# Mutations in a minibinder against a MazF family protein

The target was a MazF family transcriptional regulator from unclassified Candidatus Altiarchaeales.

Target sequence: MSTDYMQKDILLVKFPFTDFQGFKKRPVIVISNDEYNSKTLDLVVCAITSNLSYKDYSVLISNDDLDDGYLIKESLIKTSHIATISKRIVIKKIASLNDEKFKEVKENLRLLFKLSGADDKDTSQEGDD

Starting binder: QSIEARLLEAGSEIVDEIKDADEALRYYRREFSRIVGNPTEKHLKIFEAFKTALEYDYDDEDQ

Here is the predicted structure of the unmutated complex.
Amino acid sequence: MSTDYMQKDILLVKFPFTDFQGFKKRPVIVISNDEYNSKTLDLVVCAITSNLSYKDYSVLISNDDLDDGYLIKESLIKTSHIATISKRIVIKKIASLNDEKFKEVKENLRLLFKLSGADDKDTSQEGDD
Amino acid sequence: QSIEARLLEAGSEIVDEIKDADEALRYYRREFSRIVGNPTEKHLKIFEAFKTALEYDYDDEDQ
């Protein structure tokens, strides 16, 4: 069982929710980059829900969007629902999202935070003649 | 429809319709056997994904 969690991994995590039900097991996706992931005891994640009626800053995912693993239910990545979690609360890896779909996650985050330059992977202009 | 798609669809329906995890697992095992004669490794991974989905706390997603 691997303990090296990477960006785009979909994980089942155990949140301590001590109301009357104890804790809740919920899926999340790792959004922190792998340099961060390898050097810390924490992960930065977005929540995942199977409630497809939630639409704002969300990315719909299905099994066609996975490089590995399976989801029984079509789901939404809620990109506005961000948390830092300890690796200790991870139960298991469920799946990995493919690169193409993760680009949508990154674009949602860019828009949420109004980041510029997130899409400047283009070639630099040759204006320096 | 591929066998994998049928297994995933059955799993989704059962998770929605049967709330008791032990009952859902028993029902899915019967459906799995009916759909798949000789399961491949992929089919077994789908079965494990179903068991994992039974661990989710689905009802609290709307908070």

All structures and effects on binding described here came from computation rather than experiment.

## Asp60Glu + Glu61Lys

In the binder's C-terminal tail, Asp60 and Glu61 only grazed the target's Arg26 and Asn51, respectively. Predicted binding was essentially unchanged by mutating them, and the starting design remained the running best. Neither new residue held a steady contact, which may explain why even a charge reversal was tolerated.

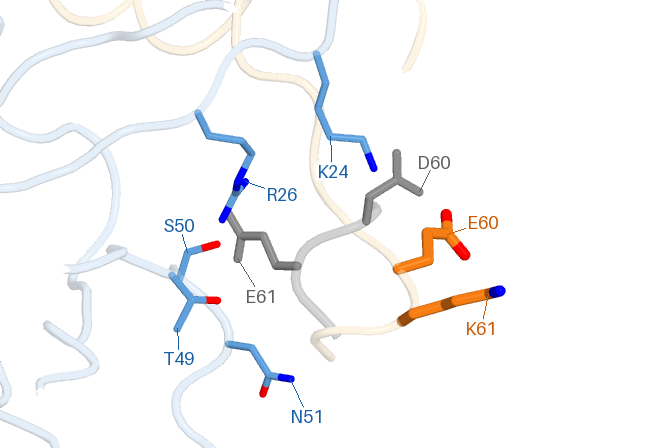
Asp60Glu + Glu61Lys near target Arg26 and Asn51, with old side chains in gray, new ones in orange and target residues in blue. Only one of the repeated predictions is pictured each time, with dashes for its possible hydrogen bonds; only those that persist from model to model count as bonds in the text.

## Ala49Pro + Asp60Gly

Binder Ala49, in helix 3, lay against target Tyr70 and Ile72, while Asp60 brushed Arg26. The mutant scored far below the running best. It could not be placed on the target with confidence. Proline lacks a backbone amide hydrogen and may have distorted the binding helix, although the glycine was not tested separately.

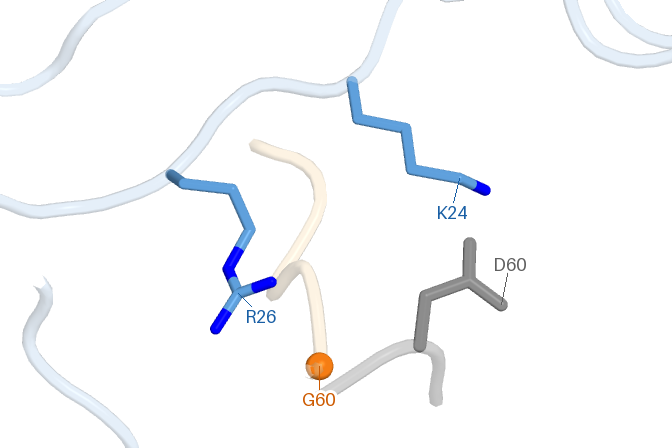
Asp60Gly near target Lys24 and Arg26, with the mutant laid onto the earlier pose.

## Lys45Arg + Ala53Gly

On helix 3, Lys45 packed against target Tyr70 and Ala53 against Ile72. Predicted affinity fell. Arg45 kept Tyr70 and added a salt bridge to target Asp68, but Gly53 scarcely reached Ile72, and binder Ala49 lost that residue too. Glycine removes a methyl group and destabilizes helices, which plausibly outweighed the new ion pair.

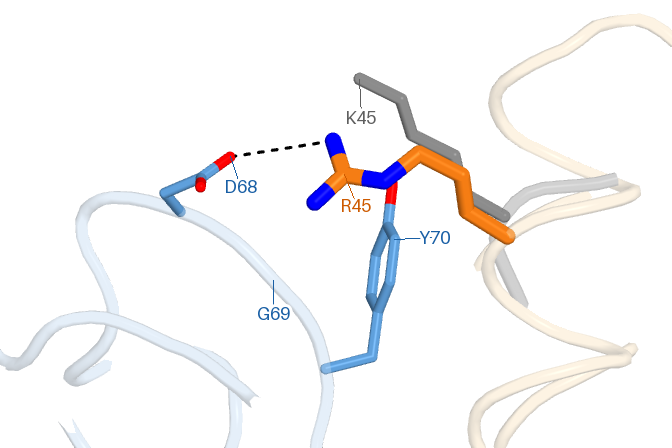
Lys45Arg beside target Asp68, Gly69 and Tyr70.

## Gly11Tyr + Phe50Met

Gly11 in helix 1 hardly touched target Ile72, whereas Phe50 in helix 3 rested on it. Predicted binding was greatly reduced. Both new side chains contacted Ile72, but the binder shifted, losing its Leu8 and Lys45 contacts with target Tyr70 and the salt bridge from its Asp16 to Lys73. The tyrosine may have crowded helix 1 away, or methionine may have been a poor substitute for the rigid ring.

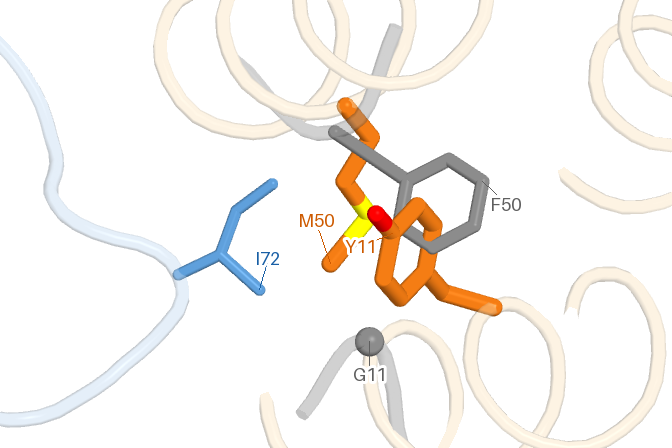
Gly11Tyr + Phe50Met around target Ile72.

## Ile46Met + Tyr58Gln

These helix 3 mutations replaced Ile46, which touched target Tyr70, and Tyr58, which lay on Ser50 and Lys73. The pair was expected to hurt binding severely. Met46 retained Tyr70, while Gln58 traded the old contacts for a backbone hydrogen bond with target Lys24. Binder Leu8 lost Tyr70 and touched Ile72 instead, and Ala49 lost Ile72, suggesting disturbed hydrophobic packing.

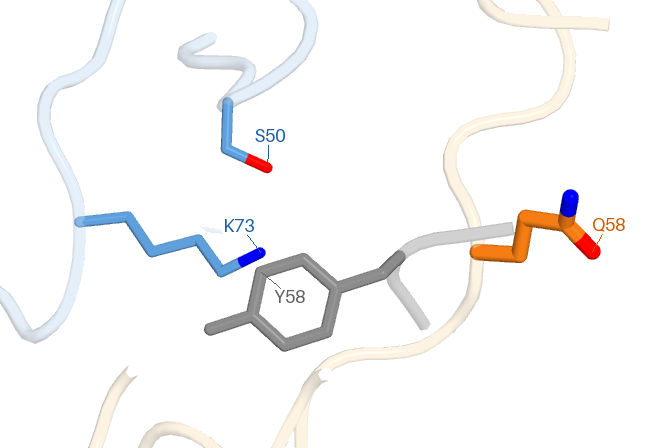
Tyr58Gln with target Ser50 and Lys73.

## Glu9Arg + Asp57Glu

Glu9 in helix 1 had no steady partner. Asp57 in helix 3 packed on target Lys24 and hydrogen-bonded to the backbone of Lys25. Predicted affinity rose, and this mutant became the running best, carrying both mutations forward.

Glu57, one methylene longer, hydrogen-bonded to target Ser50 and lay against Lys73, both of which binder Tyr58 relinquished. Its greater reach offered a plausible explanation, though Arg9, still without a steady contact, could have contributed indirectly. In this design, binder Asp59 met target Lys24 and Lys25.

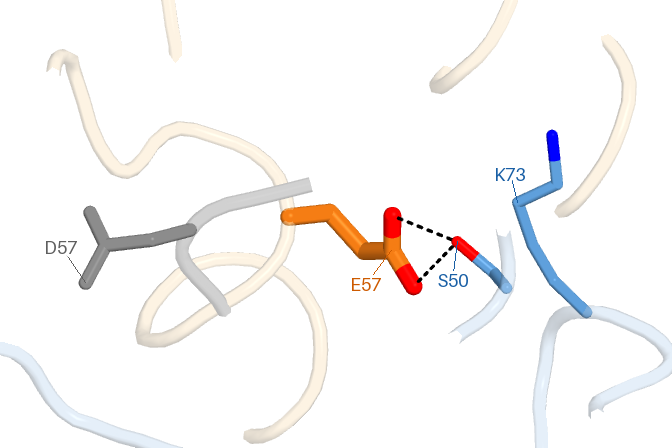
Asp57Glu near target Ser50 and Lys73, with the old binder laid onto the new pose.

## Phe50Ile + Ala53Leu + Asp59Lys + Glu61Thr

Binder Phe50 and Ala53 both contacted target Ile72. Asp59 and Glu61 lay against Lys24, and Asp59 also hydrogen-bonded to the Lys25 backbone. The mutant scored far below the running best. No reliable binding mode emerged. Reshaped packing at Ile72 or a positive charge beside two target lysines could each have been responsible.

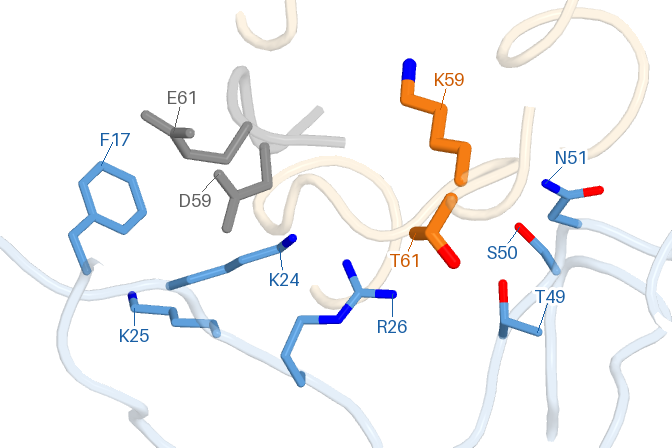
Asp59Lys + Glu61Thr near target Lys24, Lys25 and Arg26, with the mutant laid onto the earlier pose.

## Leu8Lys + Asp59Tyr

Leu8 in helix 1 packed on target Tyr70, and Asp59 engaged Lys24 and the Lys25 backbone. Predicted affinity fell steeply. Lys8 still touched Tyr70 and Tyr59 still touched Lys24, each forming a backbone hydrogen bond with its partner. These bonds apparently could not compensate for placing a charge at a hydrophobic contact while removing an acid from a basic patch.

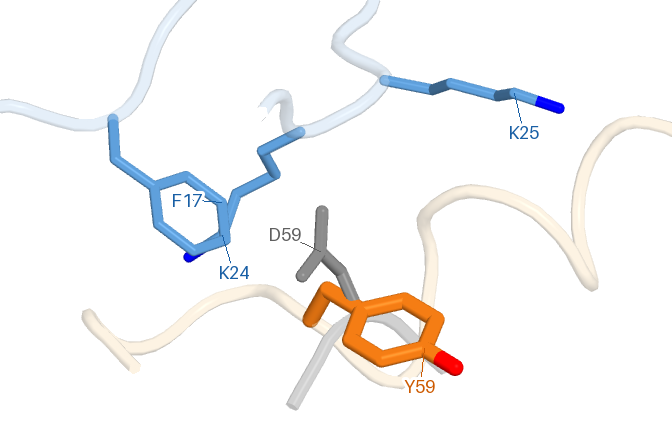
Asp59Tyr near target Phe17, Lys24 and Lys25.

## Glu55Phe + Glu57Asp

Binder Glu55 formed salt bridges with target Lys25 and Lys92 and touched Leu12, while Glu57 reached Ser50 and Lys73. Predicted binding was much reduced. The pose moved, Phe55 merely packed on Lys25, and Asp57 made only glancing contacts. Reverting position 57 probably cost something, but a phenyl ring also could not replace a carboxylate held between two lysines.

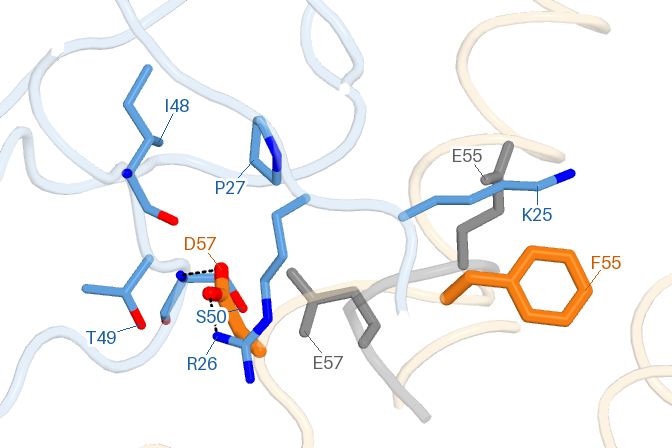
Glu55Phe + Glu57Asp near target Lys25, Arg26 and Ser50, with the old binder laid onto the new pose.

## Lys45Ile + Ile46Asp + Glu55Ile + Asp59Tyr

Binder Lys45 and Ile46 packed on target Tyr70, Glu55 bridged Lys25 and Lys92, and Asp59 adjoined Lys24 and Lys25. This combination was expected to hurt binding badly. The binder shifted: Ile45 had no steady partner, Asp46 and Ile55 barely reached target Tyr70 and Leu12, respectively, and Tyr59 lay on Lys25. Hydrophobic packing and charge pairing probably suffered together.

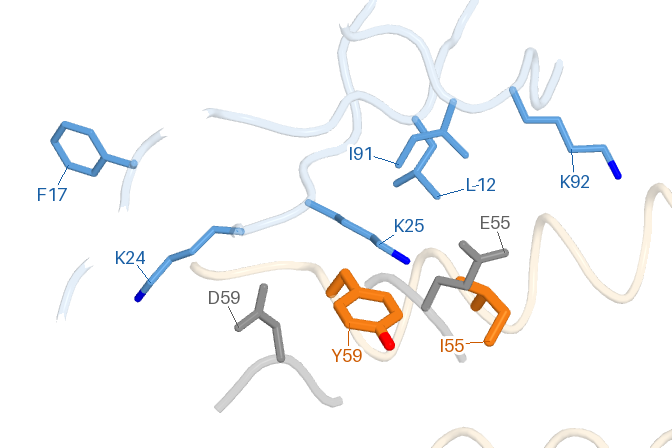
Glu55Ile + Asp59Tyr near target Leu12, Lys24, Lys25 and Lys92.

## Phe50Met + Tyr56Phe

In helix 3, Phe50 contacted target Ile72, and Tyr56 sat on Leu12 and Pro27. The mutant ranked far below the running best. Both replacements kept those contacts, and Phe56 added target Ile94 and a backbone hydrogen bond with Arg26. The salt bridge from binder Glu55 to Lys92 disappeared, but the contacts otherwise did little to explain so large a drop.

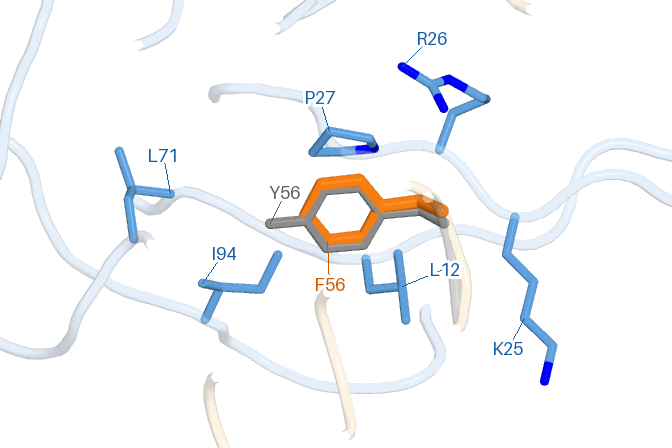
Tyr56Phe among target Leu12, Arg26, Pro27 and Ile94.

## Tyr56Phe + Asp62Asn

Here the mutation of Tyr56, on target Leu12 and Pro27, accompanied one at tail residue Asp62, which formed a salt bridge with Arg26. Predicted affinity dropped sharply. Phe56 kept its packing, but Asn62 had no steady partner, and a shift in pose took binder Glu57 away from target Ser50 and Lys73. The lost charge may have mattered, although two poor results with Phe56 also hinted at a role for the tyrosine hydroxyl.

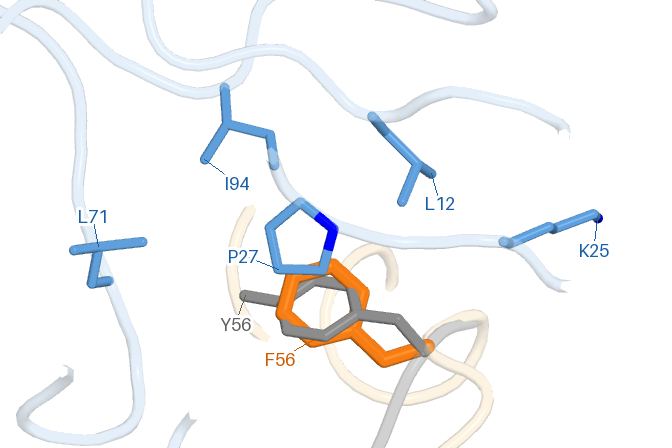
Tyr56Phe near target Leu12, Pro27 and Ile94.

## Tyr56Trp + Glu57Met

Binder Tyr56 covered target Leu12 and Pro27, and its neighbor Glu57 contacted Ser50 and Lys73. Predicted binding was about the same, so the running best stood. Trp56 kept both contacts and extended to Ser50, while Met57 retained Lys73 without the Ser50 hydrogen bond. Binder Ser12 and Asp60 gained hydrogen bonds to target Lys73 and Thr49, respectively, so gains may have balanced losses.

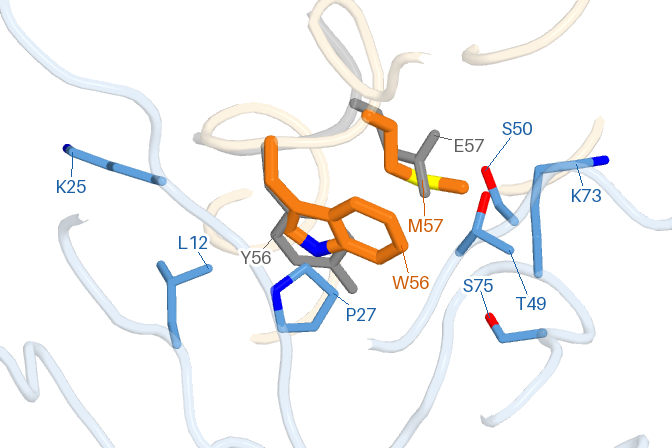
Tyr56Trp + Glu57Met near target Leu12, Pro27, Ser50 and Lys73.

## Glu61Asp + Asp62Glu

In the tail, Glu61 touched target Lys24 and Asp62 paired with Arg26. Exchanging the two acids lowered predicted affinity. Neither held a steady contact afterwards, and binder Glu57 left Ser50 and Lys73 for Lys24. Since net charge was preserved, the placement of the carboxylates seemed to matter.

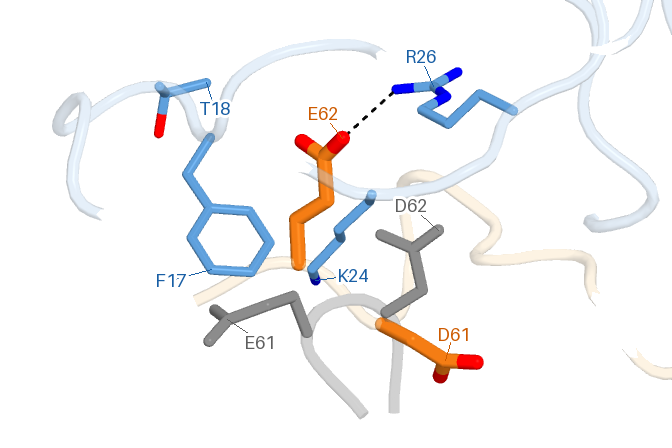
Glu61Asp + Asp62Glu near target Lys24 and Arg26.

## Leu8Asn + Val15Ser + Asp16Ser + Ala53Ser

On helix 1, Leu8 packed on target Tyr70, Val15 touched Lys73 and Asp16 formed a salt bridge with it. Ala53 on helix 3 contacted Ile72. Predicted binding was greatly reduced. Ser53 kept Ile72, but the three new helix 1 residues only skimmed the target. Small polar side chains probably loosened that helix's hold, and a new salt bridge from binder Glu57 to Lys73 did not make up the loss.

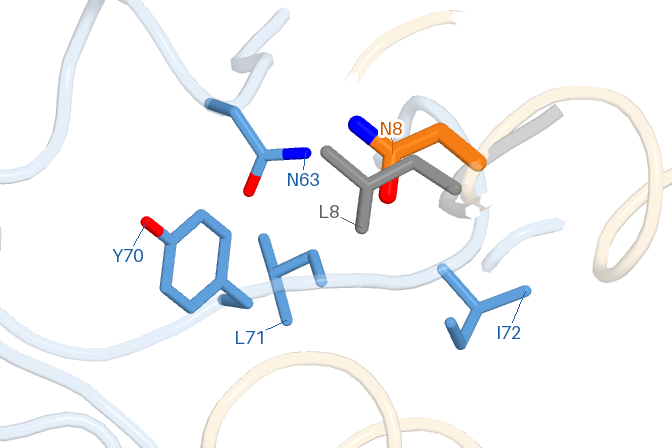
Leu8Asn near target Asn63, Tyr70 and Ile72.

## Phe50Ala + Glu61Gln

Binder Phe50 rested on target Ile72 and Glu61 on Lys24. The mutant scored below the running best. Ala50 still touched Ile72, Gln61 barely met Lys24, and binder Glu55 and Glu57 lost their packing on target Leu12 and Lys73, respectively. Removing the ring was a plausible cause, though the penalty was smaller than in the mutants containing Met50 or Ile50, so size alone was unlikely to govern this position.

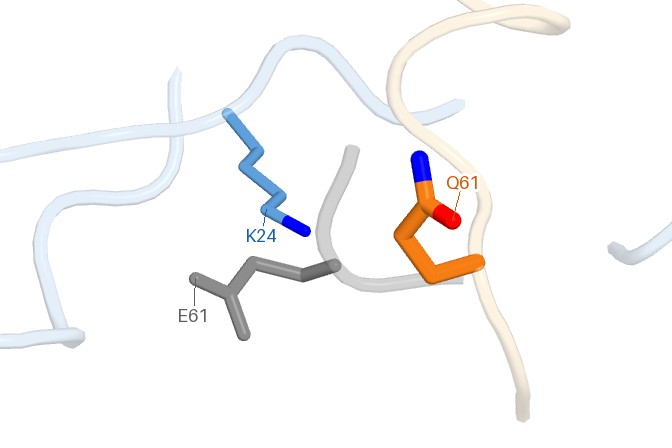
Glu61Gln beside target Lys24, with the old binder laid onto the new pose.

## Lys45Arg + Ala53Tyr + Glu61Ala + Gln63Phe

Binder Lys45 packed on target Tyr70, Ala53 on Ile72 and Glu61 on Lys24, while the terminal Gln63 had no steady partner. Predicted binding was improved, and the mutant became the running best with all four mutations.

Arg45 formed a salt bridge with target Asp68, and Tyr53 spanned Ile72 and Lys73. Ala61 and Phe63 made no steady contacts. Binder Ser12 gained a hydrogen bond to Lys73, and Glu57 exchanged its Lys73 contact for a salt bridge with Arg26. The Asp68 bridge had also appeared in the lower-scoring mutant containing Gly53, which suggested that a flat ring covering Ile72 and the lysine's aliphatic stem was useful, although no mutation was isolated.

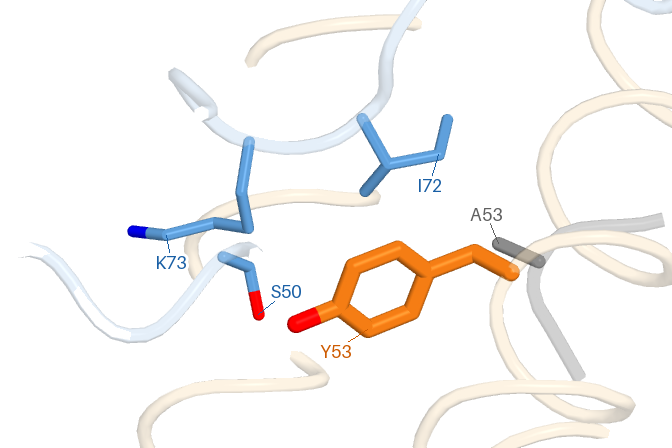
Ala53Tyr near target Ser50, Ile72 and Lys73.

## The final design

The best design overall combined Glu9Arg + Lys45Arg + Ala53Tyr + Asp57Glu + Glu61Ala + Gln63Phe. It scored far above the starting binder, and its interface was predicted with confidence.

Final binder: QSIEARLLRAGSEIVDEIKDADEALRYYRREFSRIVGNPTEKHLRIFEAFKTYLEYEYDDADF

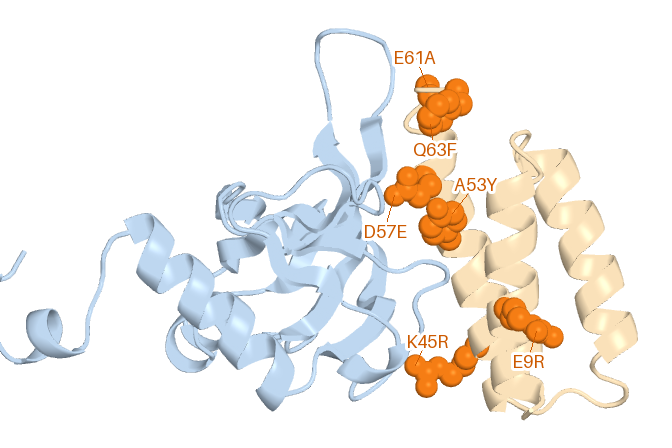
The final complex, with the target in pale blue, the binder in pale orange and side chains differing from the start as orange spheres.

## What the predictions favored

Every mutant combined several mutations, so these preferences were inferred. At the target's Tyr70–Lys73 loop, the predictions favored hydrophobic cover from binder Leu8, Val15, Ile46, Phe50 and Tyr53. Polar residues bordered this patch, with Ser12 and Asp16 engaging target Lys73 and Arg45 pairing with Asp68.

On the target's strands, they favored binder Thr52 against Lys92 and Ile94, and a large aromatic residue with a polar group at position 56, over Leu12 and Pro27. Tyrosine served there, and tryptophan was tolerated alongside Met57. Glu55 suited the space between target Lys25 and Lys92, while position 57 did best with a long side chain, glutamate reaching Arg26 and Ser50 in the final design.

The predictions disfavored mutants with proline or glycine introduced into helix 3, polar replacements for Leu8 or Ile46, any tested replacement for Phe50, or phenylalanine at position 56. Mutants that replaced the binder's Glu55, Asp59 or Asp62 also scored lower, arguing for keeping those acids near the target's basic residues.